# Nanobody substitutions against a Sulfolobaceae HEPN domain protein

Target, a HEPN domain-containing protein from Sulfolobaceae: MSGNRVRLLKKRALRFLDEAKRDLNEGYYDIGAFHVEQALQLYVKAVIFELFGKEYEGHGIRELISYLSKLLKENAYEDLAKKINELIAEYRQQLIAIEDAYIDSRYESIEYESEDLKPLIEVTEIIVKFLEEVVKIVKLG

Starting nanobody (VHH): EVQLVESGGGLVQAGESLRLSCAASGSTPGIAAMGWYRQPPGKQREGVAAILLGIYIEYAESVKGRFAISKANAKNTVYLQMNSLRPEDTAVYYCKVERALREYWGQGTQVTVSS

This is the structural model for those sequences.
Amino acid sequence: MSGNRVRLLKKRALRFLDEAKRDLNEGYYDIGAFHVEQALQLYVKAVIFELFGKEYEGHGIRELISYLSKLLKENAYEDLAKKINELIAEYRQQLIAIEDAYIDSRYESIEYESEDLKPLIEVTEIIVKFLEEVVKIVKLG
Amino acid sequence: EVQLVESGGGLVQAGESLRLSCAASGSTPGIAAMGWYRQPPGKQREGVAAILLGIYIEYAESVKGRFAISKANAKNTVYLQMNSLRPEDTAVYYCKVERALREYWGQGTQVTVSS
């Protein structure tokens, strides 16, 4: 049951990411940013559940990733936790923009451009691949 | 985009050593993995060694104990130290980088080990 839930959450997350890429190509930059936020939120939640069997009730992207880092540190993966913290610091501005896109796209008339969306897609792809490797390492150890 | 520059190949005798290098440039923040693949004559490309997240190392069984992968401090450069070379290590060696959800490959460098 838990493995099926993880698979479904990751599949849904990657579908949102694909939608964001189509939105970029079609000029729907505000909706694309919303899809990026949904993709990243779901993917991080899936990884937390996969590795630790835990659920996090908040929706802040940086809160979710920090919670994962904390769990990794508590479970003797301090090097991986450090790498995750470095990732948050490196992409802080993009992560804030992703968090804002959730609210902006639902309640505000804000004009987005391709230059606003492209970096958010890229950062999300970086984090997804990074977390794929984190999962691989944790499951081997 | 990531650009890869490979070097260090050549012709050597069995039992000798070579050191390959691969430097990544361009959009390098966020590289998740760097490593080496090889394609022996008439065979499929196969994995040799990789560093994941800059800290976890994998080796193909056929090279364990003979090959060592390492990373330069603060650079996106990886090395493959190939010791006790054998004729079956003859191949084109390719550097591979994984960044975001994309793979980047070098052009390859020839390693020829004569008996």

The site lay on target helices, mainly across D79–Y91 and E122–L140, and mixed hydrophobic with charged side chains. Residues are numbered sequentially along each chain, without an antibody numbering scheme. All structures and binding outcomes here were estimated by computation, and none was measured. Each step was built on and compared with the baseline, the best design up to that point.

## 1. G30F+I57P+E58T

With G30F+I57P+E58T, the binder's predicted affinity was roughly preserved, and the baseline stayed. In CDR1, G30 had only grazed target Y91 and I126, whereas F30 lay against E86, L87, E90, Y91 and F130. In CDR2, T58 gave up a salt bridge to target K136, and position 57 had no steady contact either way. Gain and loss may have cancelled.

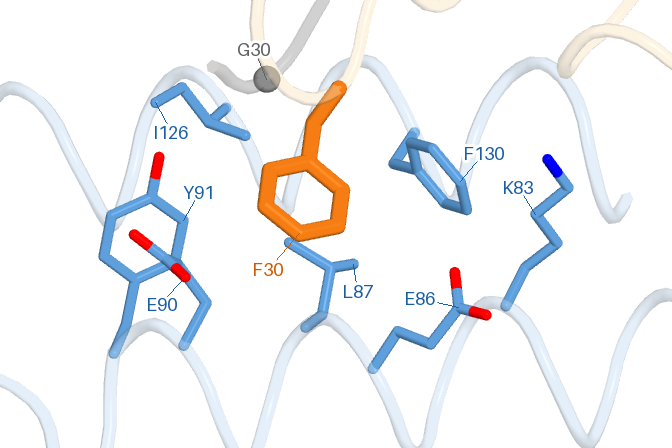
Binder G30F near target L87, E90, Y91 and F130, with the old side chain gray, the new one orange and target residues blue. In every panel, a dashed line is a polar contact in that particular model; the text follows the consensus of the predictions, so the two can differ.

## 2. A33E+E58I

A33E+E58I produced tighter predicted binding and became the baseline. Binder A33 had made no steady contact, but E33 formed a salt bridge with target K136, despite lying near the like-charged E133. I58 surrendered its position's bridge to that lysine and just brushed L140. CDR1 may be the better place from which to reach K136, though neither substitution was tested alone.

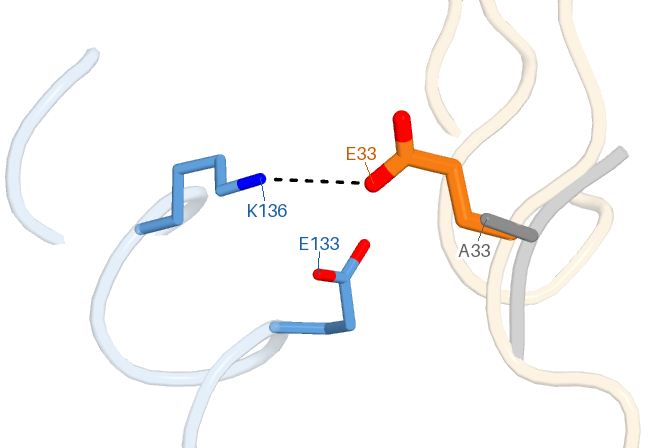
Binder A33E with target E133 and K136.

## 3. L101I

For modelled binding, L101I was strongly detrimental and was discarded. L101 in CDR3 had rested against target E125, V128 and K129, and isoleucine kept E125 and V128 but lost K129. The two side chains are equally large, so shape was the likely cause: isoleucine branches nearer the backbone.

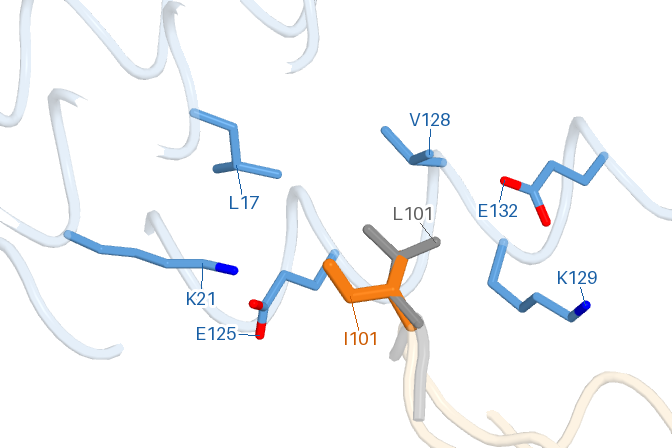
Binder L101I with target E125, V128, K129 and their neighbors.

## 4. E98W

Against the baseline, the E98W variant lost heavily on predicted affinity and was dropped. E98 in CDR3 had leaned on target K129 and formed a salt bridge with it. The variant could not be placed reliably, leaving its contacts unknown. Tryptophan removes the charge and adds considerable bulk, and either could have mattered.

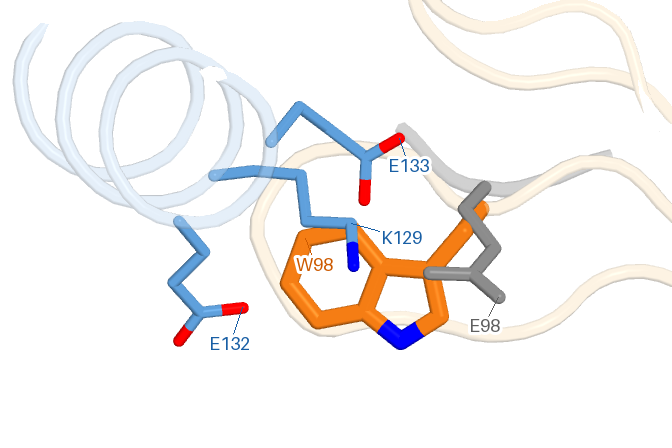
Binder E98W, laid onto the earlier design's pose, with target K129, E132 and E133.

## 5. E98V

With E98V included, the binder was expected to underperform the baseline, which was retained. Valine still touched target K129 but could not pair with its charge, and binder E33 also lost its bridge to K136. Removing the acid near target E133 evidently did not compensate, suggesting that the attraction to K129 outweighed that repulsion.

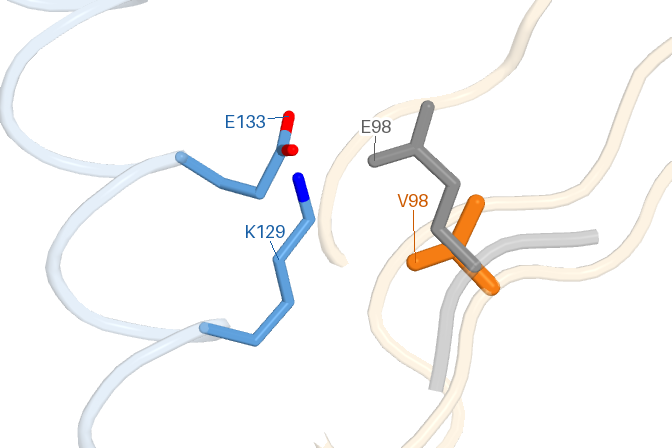
Binder E98V with target K129 and E133.

## 6. P29R

When P29R was made, predicted affinity climbed, and the variant became the baseline. P29 in CDR1 had made only glancing contact with target Y91 and I126. Arginine lay along E90 and formed a salt bridge with it. As this was the sole substitution, the gain plausibly came from a long, positive side chain reaching that acid.

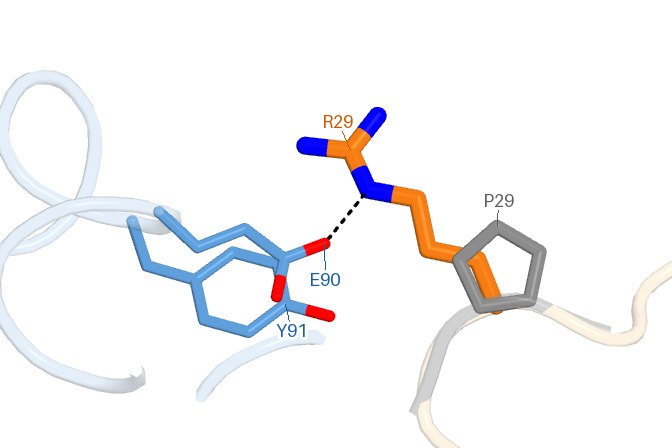
Binder P29R with target E90 and Y91.

## 7. R29P+E33S+I58E

R29P+E33S+I58E produced much looser predicted binding and was rejected. No dependable binding geometry emerged. The substitutions removed the side chains that had bridged to target E90 (binder R29) and K136 (binder E33), and restoring the original E58 did not rescue the design. Losing those charge pairs is a reasonable explanation, but their separate shares are unknown.

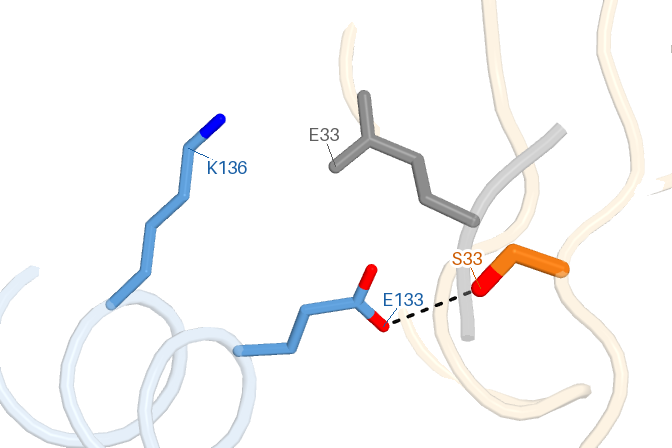
Binder E33S with target E133 and K136.

## 8. R29T+L101Y

R29T+L101Y was highly detrimental to computed binding, so the baseline stood. T29 touched target E90 and Y91 but lacked arginine's salt bridge. Y101 kept leucine's contacts and added a hydrogen bond to target E132, while binder E33 lost its bridge to K136. The lost charge pairs may have outweighed the new bond, though neither substitution can be blamed individually.

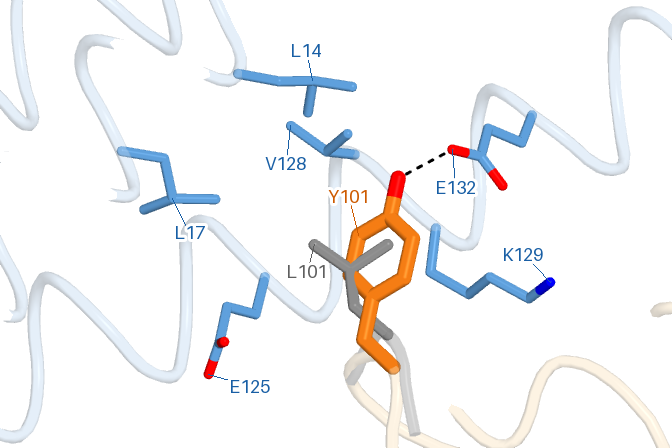
Binder L101Y with target E125, V128, K129 and E132.

## 9. G30W+Y56K+I57T

The G30W+Y56K+I57T variant won on predicted affinity and became the baseline. Where glycine had offered almost nothing, W30 covered target E86, L87, E90, Y91, I126 and F130 and hydrogen-bonded to E90. Tryptophan suits such a patch, combining a broad ring with a polar NH. K56 kept tyrosine's contact with target I137 and exchanged L80 for L140, while T57 stayed off the interface. W30 seems the likeliest contributor, but was not isolated.

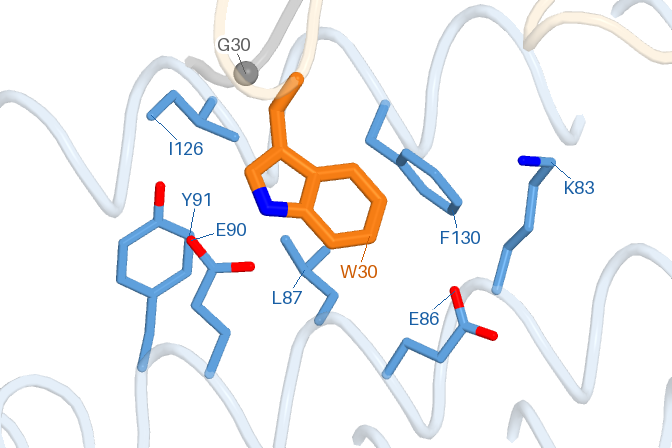
Binder G30W with target E86, L87, E90, Y91, I126 and F130.

## 10. L53F

With L53F, the binder was predicted to fall far short of the baseline, which was kept. L53 in CDR2 had nestled among target F130, E133, V134 and I137. Phenylalanine reached K83 but lost V134 and I137, and binder I55 came away from L80. The flat ring apparently fitted this largely hydrophobic spot less well than leucine.

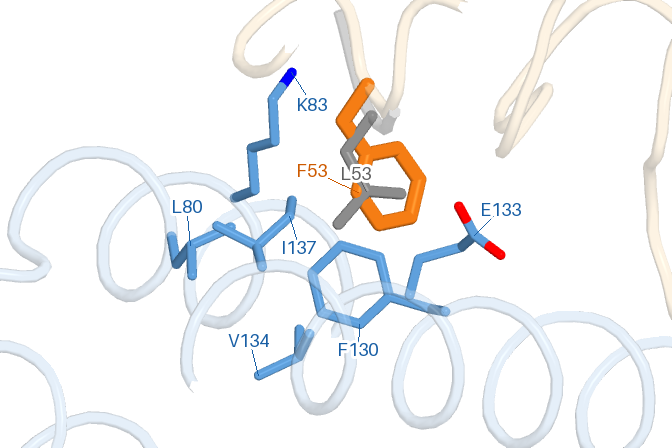
Binder L53F with target K83, F130, E133, V134 and I137.

## 11. E98R

When E98R was made, predicted affinity fell sharply, and the substitution was discarded. The salt bridge to target K129 gave way to a positive charge near both K129 and K136. Although the target's E133 was close by, the lysines appeared to decide which charge suited this position.

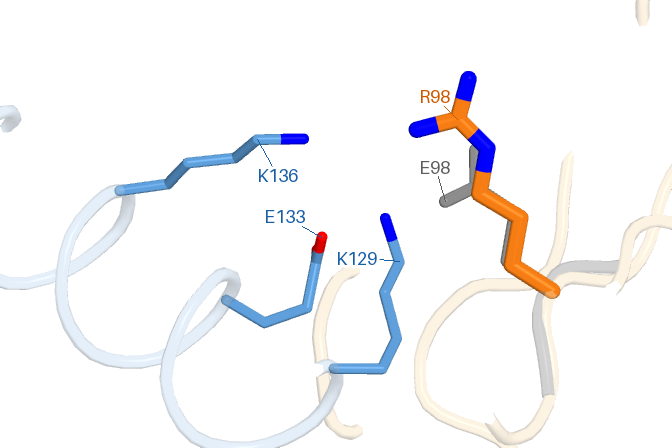
Binder E98R with target K129, E133 and K136.

## 12. A32L+R99Y

A32L+R99Y gave far looser modelled binding and was not kept. L32 added target F130 to alanine's contact with K129, but Y99 lost arginine's salt bridge to E122 and found no steady partner. Binder W30 also lost its hydrogen bond to E90 and its contact with I126, and L53 left V134. Crowding by L32, the missing bridge or both could have been responsible.

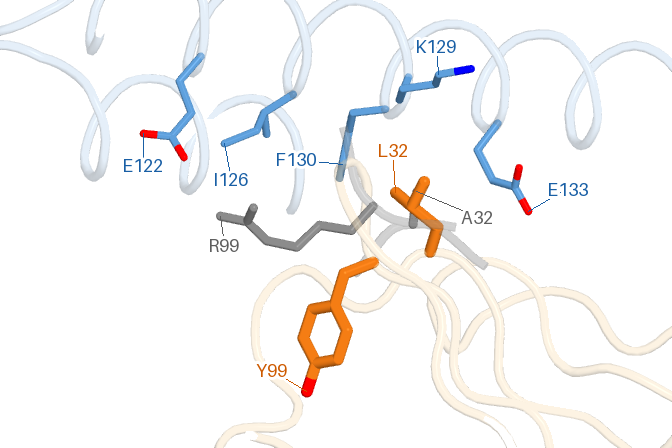
Binder A32L+R99Y with target E122, I126, K129, F130 and E133.

## 13. A32S+L53H+K56F

For predicted binding, A32S+L53H+K56F was severely detrimental, and the baseline held. The complex was too uncertain to assign contacts. Previously, binder A32 had touched target K129, L53 had sat among F130, V134 and I137, and K56 had met I137 and L140. Polar histidine in leucine's hydrophobic spot is a plausible cause, although the other substitutions may have contributed.

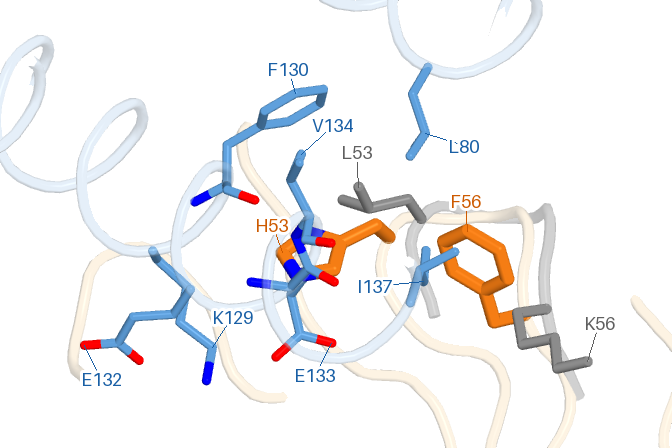
Binder L53H+K56F, laid onto the earlier design's pose, with target L80, F130, V134 and I137.

## 14. W30F+K56Y+I58K

The W30F+K56Y+I58K variant lost to the baseline on predicted affinity and was dropped. F30 covered most of tryptophan's patch but missed target I126 and could not hydrogen-bond to E90. Y56 traded target L140 for D79 and L80, hydrogen-bonding to D79, and K58 made no steady contact. The result was consistent with a preference for tryptophan at 30, without proving it.

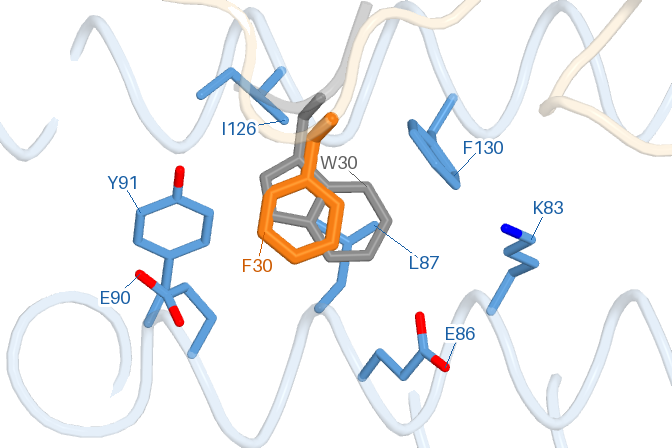
Binder W30F with target L87, E90, Y91, I126 and F130.

## 15. L53W

With L53W included, the binder was expected to trail the baseline badly, and leucine was retained. The variant had no trustworthy placement on the target. Taken with L53F, this suggested that the space bounded by target F130, E133, V134 and I137 accommodates aromatic rings poorly.

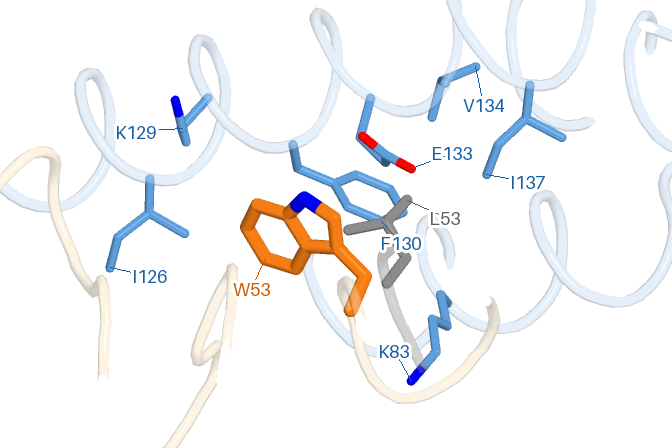
Binder L53W with target F130, E133, V134, I137 and their neighbors.

## 16. I55V+E98D

With I55V+E98D, predicted affinity held about level, so the baseline was unchanged. The shorter V55 kept target K83 but lost D79 and L80, apparently at little cost. D98 reproduced glutamate's contacts, including the salt bridge to target K129. Alongside the other variants at 98, this suggested that negative charge mattered more there than exact length.

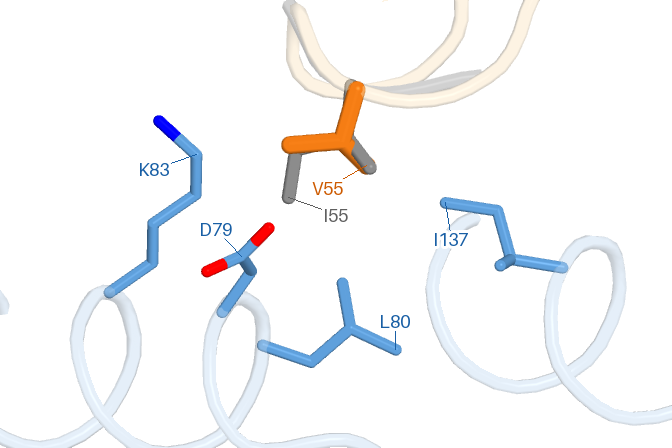
Binder I55V with target D79, L80, K83 and I137.

## 17. R99N

R99N produced much looser predicted binding and was rejected. The short, neutral asparagine lost the salt bridge to target E122 and only skimmed K129. Binder L101 also came away from V128 and K129, so R99 may have helped hold CDR3 against the helix.

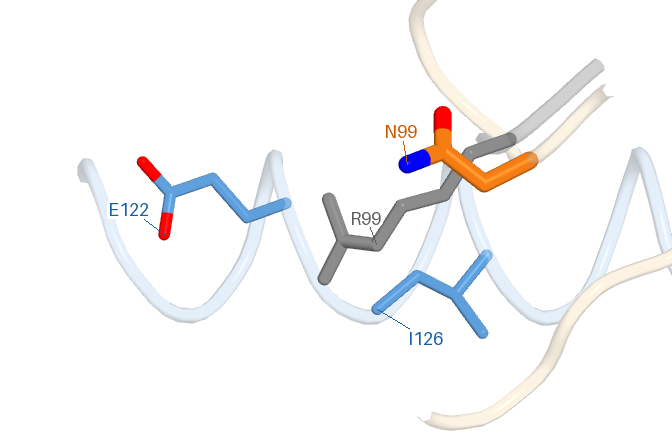
Binder R99N with target E122 and I126.

## The best design

The baseline from step 9 was best overall, carrying P29R+G30W+A33E+Y56K+I57T+E58I. Its interface was modelled with confidence, and its predicted binding was far stronger than the starting nanobody's.

Final sequence: EVQLVESGGGLVQAGESLRLSCAASGSTRWIAEMGWYRQPPGKQREGVAAILLGIKTIYAESVKGRFAISKANAKNTVYLQMNSLRPEDTAVYYCKVERALREYWGQGTQVTVSS

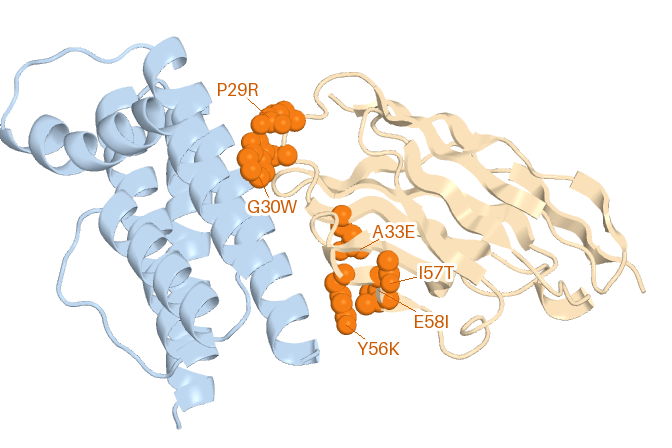
The whole final complex, with the target pale blue, the binder pale orange and side chains that differ from the start as orange spheres.

## What this target wants from a binder

The predictions favored hydrophobic contacts supported by matched charges. The best-supported charge pairs were binder R29 with target E90, an acid at 98 with K129, and R99 with E122. The final model also paired binder E33 with K136 and R102 with E125, though E33 was never changed alone and R102 was never varied.

For packing, the predictions favored leucine at binder 53 against target F130, V134 and I137, and leucine at 101 against E125, V128 and K129. Tryptophan at 30, over L87, Y91, I126 and F130, was also favored, on evidence from combined substitutions. Position 55 appeared to tolerate a smaller side chain, while 57 and 58 contributed little direct contact in the final design.

The models argued against aromatic rings at 53, isoleucine at 101, neutral or positive residues at 98, and giving up the arginines at 29 or 99. New contacts generally did not pay when established salt bridges or close packing were lost alongside them.